# Mutating a minibinder against a response regulatory domain

The target is a response regulatory domain-containing protein from Alphaproteobacteria.

Target sequence: MPLSGKRILVVEDEPIIAFALEDMLLEDGADVVAVGSLEEGLDQAEAGVFDFAILDINLHGEKSYPIAFRLGSKGVRFVFASGYGDAEHPEELAHVTTLTKPYVLADIRNIAVGG

Starting minibinder: SYAERVLEEAERLNYDALKAFLEGDYEESVRIFEEIYRKLEAALARNRGDEELAAHLRRQLRVNRFYIDYVRGKL

All structures here are predicted, and every binding outcome is computed from them rather than measured.

Round 1. What does Phe21→Lys do in the binder's first helix? Result: it scores far below the starting design, which remains the running best. Phe21 rests against target Glu14 and Ile16, while the mutant cannot be placed reliably. Lysine could in principle pair with the glutamate, but that apparently cannot replace the ring.

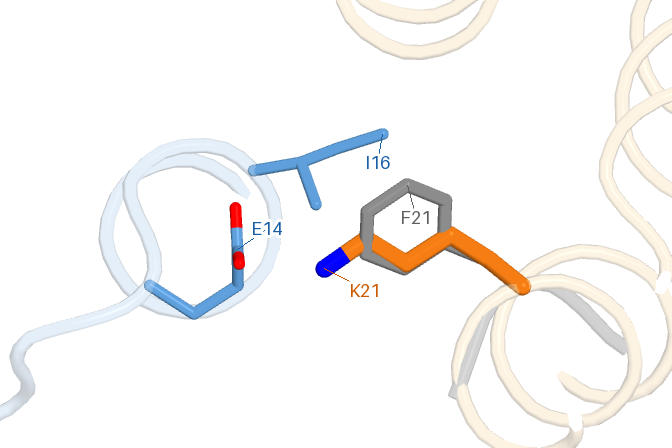
Phe21→Lys overlaid on the earlier pose near target Glu14 and Ile16, with the old side chain gray, the new one orange and target residues blue. These views use one predicted model apiece and draw its polar contacts as dashes; the description keeps to bonds found in a majority of the models.

Round 2. How does His56→Val fare in the binder's third helix? Result: the mutant scores far below the running best. His56 hydrogen-bonds to target Glu27, which valine's side chain cannot do. No convincing complex emerges, perhaps reflecting both that loss and valine's modest fit to helices.

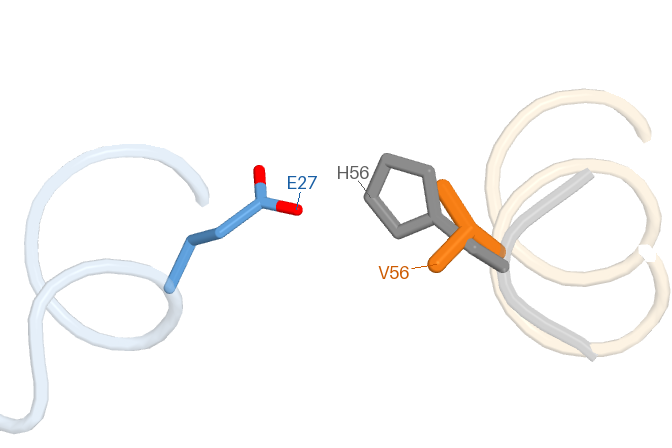
His56→Val overlaid on the earlier pose, beside target Glu27.

Round 3. What about Leu18→Phe in the binder's first helix? Result: it scores below the running best. Leu18 nestles among target Ile16, Ile17 and Pro102, and with phenylalanine the binder's placement becomes uncertain. The ring is still hydrophobic but may be too bulky here.

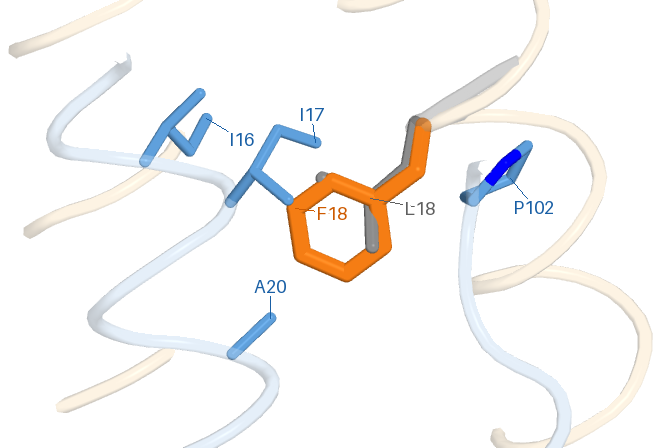
Leu18→Phe on the earlier pose, with target Ile16, Ile17, Ala20 and Pro102.

Round 4. What happens with Phe21→Val in the binder? Result: this version scores below the running best. It has no dependable docking arrangement. Valine is nonpolar, but probably too short to cover target Glu14 and Ile16 as the ring does.

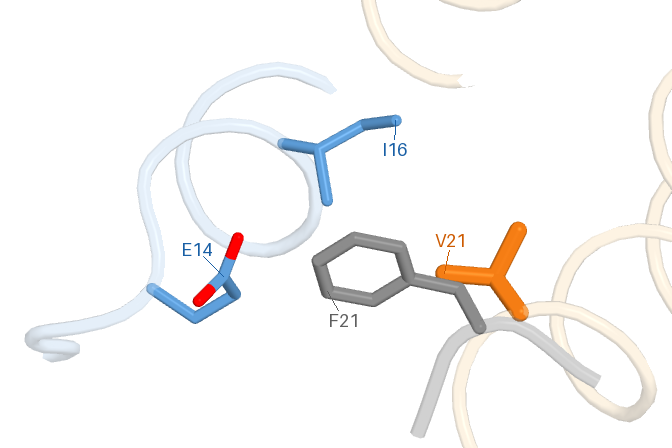
Phe21→Val beside target Glu14 and Ile16.

Round 5. How does the binder respond to Leu18→Pro? Result: it scores far below the running best. The prediction no longer settles on a complex. Proline removes a backbone hydrogen bond, so it may distort the first helix while also giving up leucine's reach to target Ile16, Ile17 and Pro102.

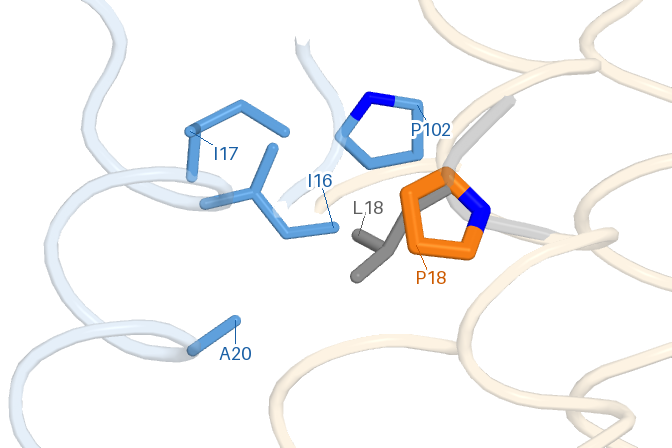
Leu18→Pro on the earlier pose, with target Ile16, Ile17, Ala20 and Pro102.

Round 6. What does Arg59→Leu do in the binder's third helix? Result: the design scores below the running best. Arg59 forms salt bridges with Asp23 and Glu27, neighbors on one face of a target helix. Leucine has no charge to offer these acids, a likely reason the modelled complex becomes unreliable.

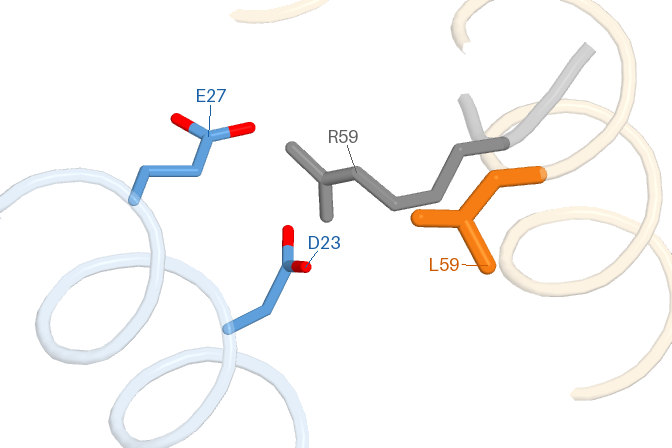
Arg59→Leu beside target Asp23 and Glu27.

Round 7. And Phe66→Pro, farther along the same binder helix? Result: proline scores far below the running best. Phe66 lies against target Ile16 and Phe19, whereas the mutant has no clear position. A disrupted helix could matter as much as the missing ring.

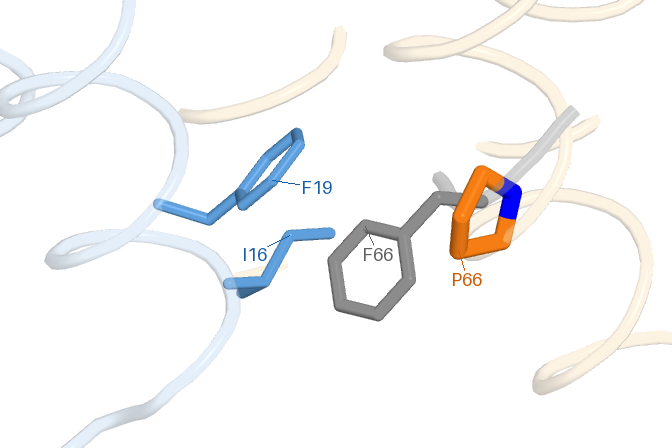
Phe66→Pro on the earlier pose, near target Ile16 and Phe19.

Round 8. What follows from Tyr70→Ser in the binder's third helix? Result: it scores about level with the running best and is not kept. Tyr70 hydrogen-bonds to target Glu14 and covers Pro15 and Ile16, while serine only grazes Ile16. Binder Phe33 and Phe66 also lose contact with that isoleucine. However, binder Lys74 gains a salt bridge to target Glu14, which may offset the losses.

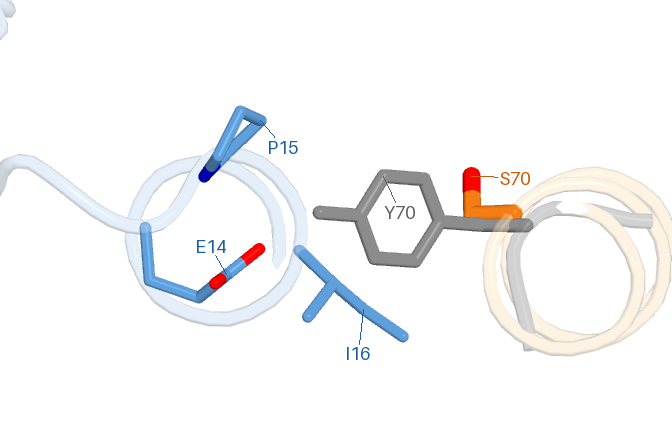
Tyr70→Ser with target Glu14, Pro15 and Ile16.

Round 9. Where does Phe21→Leu leave the binder? Result: it scores far below the running best. Phenylalanine's fit against target Glu14 and Ile16 gives way to an uncertain complex. Leucine is fairly large and hydrophobic, so the flat aromatic shape seems to matter beyond simple greasiness.

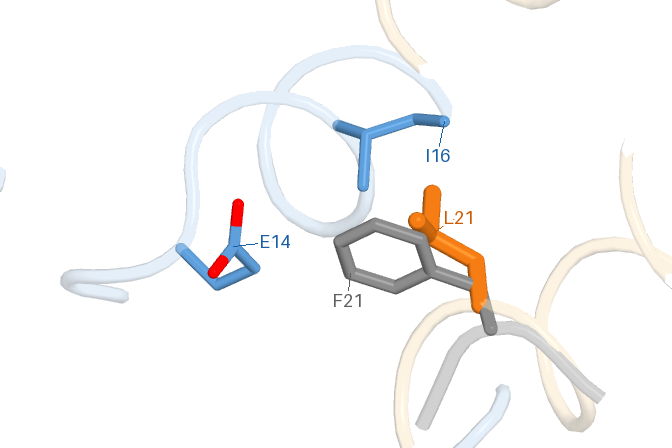
Phe21→Leu on the earlier pose, beside target Glu14 and Ile16.

Round 10. How does the binder mutation Leu18→Val compare? Result: valine scores far below the running best. No trustworthy placement is found. Being shorter and branched nearer the backbone, valine may fail to span target Ile16, Ile17 and Pro102. Together with phenylalanine and proline, it suggests a narrow preference for leucine's size and shape.

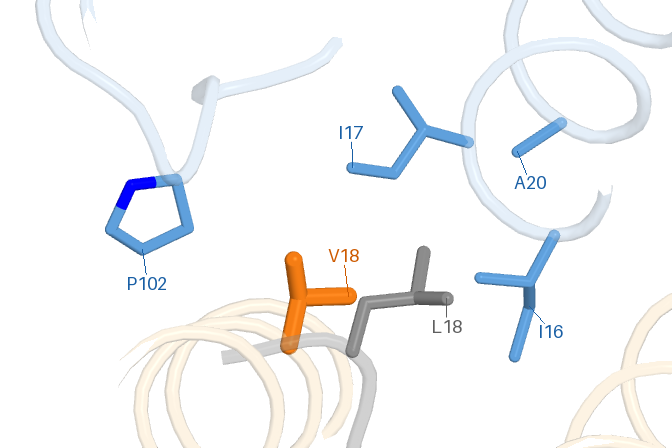
Leu18→Val among target Ile16, Ile17, Ala20 and Pro102.

Round 11. What does Tyr67→Lys do in the binder's third helix? Result: it scores above the running best and takes its place. Tyrosine contacts target Ile16, Phe19 and Ala20; lysine keeps only Ile16, and binder Phe66 loses its own contact with that residue. These contacts do not explain the gain. One possibility is that a flexible, positive side chain suits this generally acidic target.

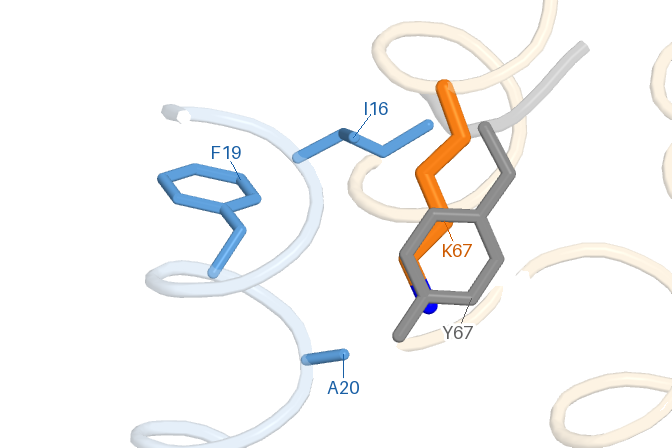
Tyr67→Lys with target Ile16, Phe19 and Ala20.

Round 12. With Lys67 carried forward, what about Leu22→Ala in the binder's first helix? Result: the mutant scores far below the running best. Leu22 reaches target Ile17 on a helix and Lys101 and Pro102 on a loop. Alanine's methyl group probably cannot fill that space, and the docking becomes doubtful.

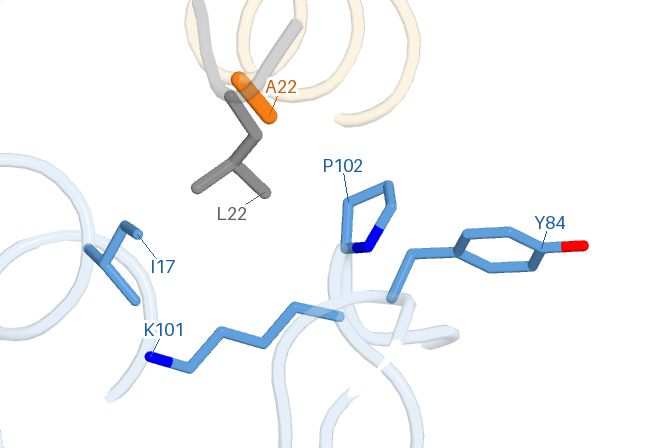
Leu22→Ala with target Ile17, Tyr84, Lys101 and Pro102.

Round 13. How does Gln60→Arg fare in the binder's third helix? Result: it scores far above the running best and is carried forward with Lys67. Glutamine only brushes target Asp23, whereas arginine forms salt bridges with both Asp23 and Glu27. Binder Leu18 also gains contact with target Ala20. A second long, positive side chain beside binder Arg59 likely complements the acidic patch more fully.

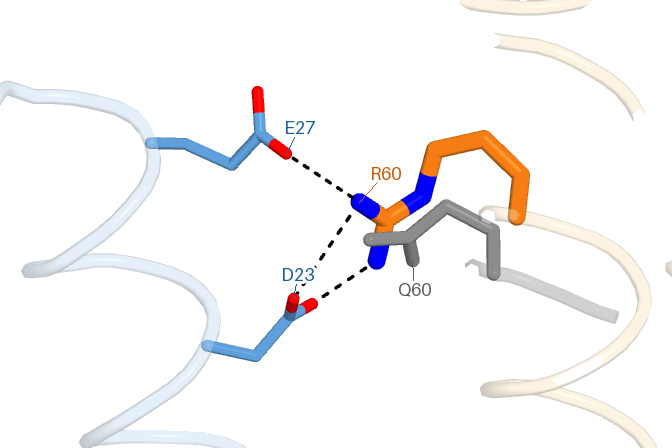
Gln60→Arg beside target Asp23 and Glu27.

Round 14. What happens with Arg60→Tyr at that same binder position? Result: tyrosine scores far below the new running best. It makes only glancing contact with target Asp23 and Glu27, and binder Arg59 loses its salt bridges to them too. Binder Lys67, which touches target Phe19 in the running best, loses that contact. Since neutral glutamine and tyrosine both trail arginine, charge looks important here.

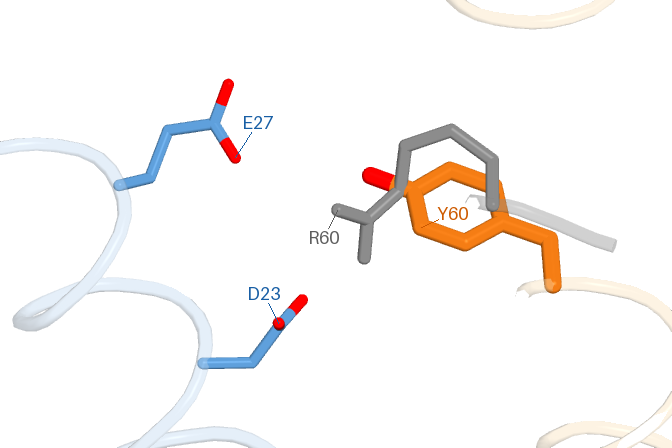
Arg60→Tyr beside target Asp23 and Glu27.

Round 15. How does the binder take Phe21→Trp? Result: it scores below the running best. Tryptophan retains the contacts with target Glu14 and Ile16, but binder Tyr70 no longer packs against Glu14. An aromatic ring appears to preserve the arrangement, though the larger one may disturb its surroundings.

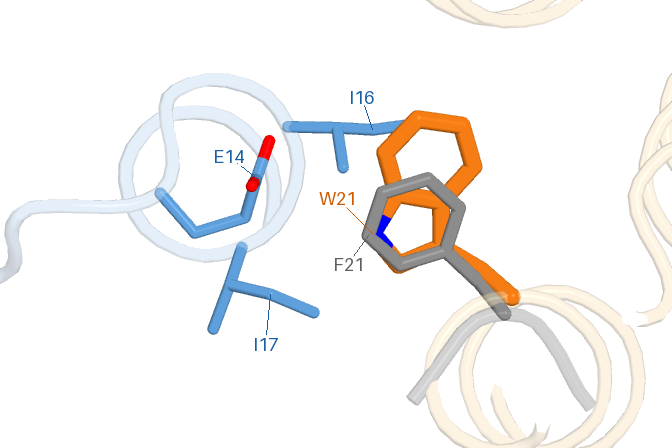
Phe21→Trp with target Glu14, Ile16 and Ile17.

Round 16. What comes of Leu22→Pro in the binder? Result: this design scores far below the running best. No credible complex is predicted. Like alanine, proline probably cannot reach across target Ile17, Lys101 and Pro102 as leucine does, and it may also bend the binder's helix.

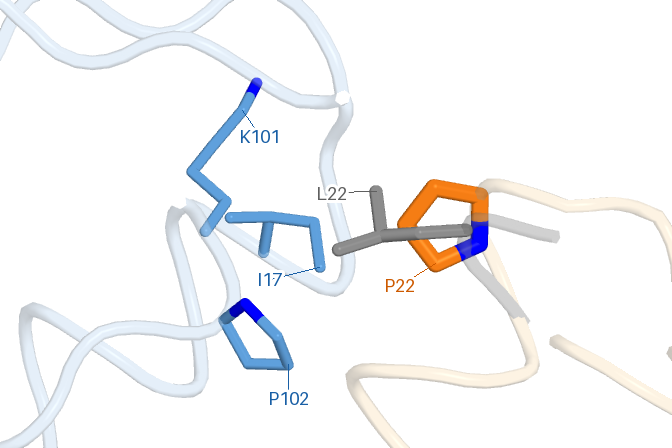
Leu22→Pro on the earlier pose, near target Ile17, Lys101 and Pro102.

Round 17. What does Tyr70→Arg do to the binder? Result: arginine scores far below the running best. Tyrosine hydrogen-bonds to target Glu14 and lies against Glu14, Pro15 and Ile16, while the mutant's position is unresolved. Serine is tolerated in the starting design, so the missing ring may not be the whole story. Arginine may fit poorly despite the nearby acid, or this later design may depend more on tyrosine.

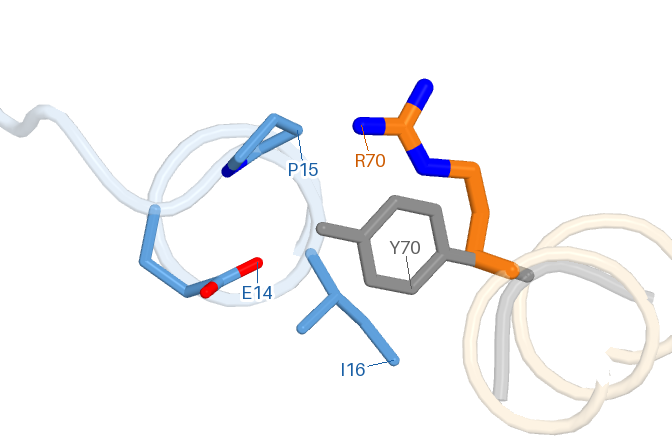
Tyr70→Arg on the earlier pose, with target Glu14, Pro15 and Ile16.

Round 18. How does Lys67→Leu compare in the binder's third helix? Result: it scores below the running best. Both side chains touch target Ile16 and Phe19, although binder Tyr70 loses its packing against target Glu14. The contacts at position 67 leave the drop unexplained, but with tyrosine also trailing lysine, charge or flexibility may be what helps.

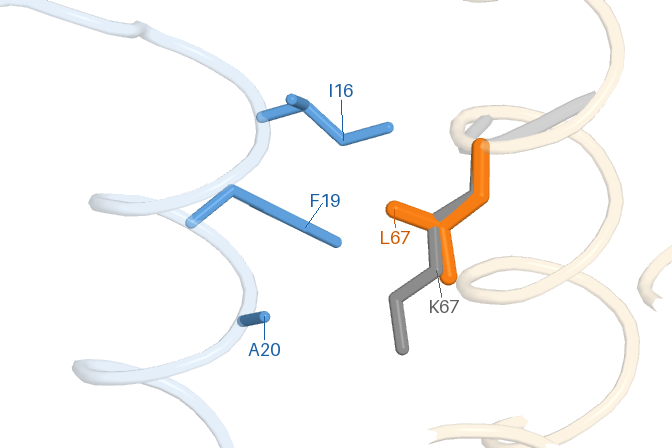
Lys67→Leu with target Ile16, Phe19 and Ala20.

The best design overall carries Tyr67→Lys and Gln60→Arg. It scores far above the start, and its interface is predicted with confidence.

Final sequence: SYAERVLEEAERLNYDALKAFLEGDYEESVRIFEEIYRKLEAALARNRGDEELAAHLRRRLRVNRFKIDYVRGKL

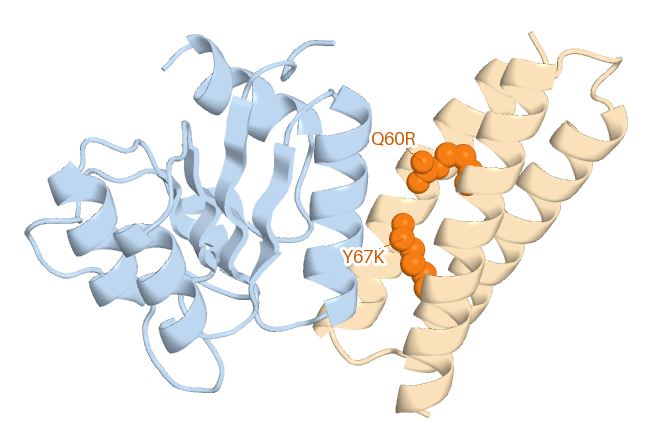
The final complex, with the target pale blue, the binder pale orange and the mutated binder side chains Arg60 and Lys67 as orange spheres.

What does this target want from a binder? The predictions favor closely fitted hydrophobic side chains around target Ile16, Ile17 and Pro102, supplied by binder Leu18, Phe21 and Leu22. Every replacement tried at these positions scores lower, even other hydrophobic ones. Binder Tyr15 and Lys19 also meet target Pro102, binder Phe33 meets target Ile16, and binder Val63 meets target Phe19 and Asp23, though these binder positions are untested.

Opposite target Asp23 and Glu27, the predictions favor positive charge, with arginine at binder positions 59 and 60. Near target Phe19, they favor keeping binder Phe66 over proline, and lysine over tyrosine or leucine at 67. Binder Tyr70 provides a hydrogen bond to target Glu14, although serine scores similarly in the starting design. The changes to avoid, as modelled, are proline in the contacting helices, resizing binder positions 18, 21 and 22, neutral residues at 59 or 60, valine at 56, and lysine at 21 or arginine at 70, however inviting the nearby acid looks.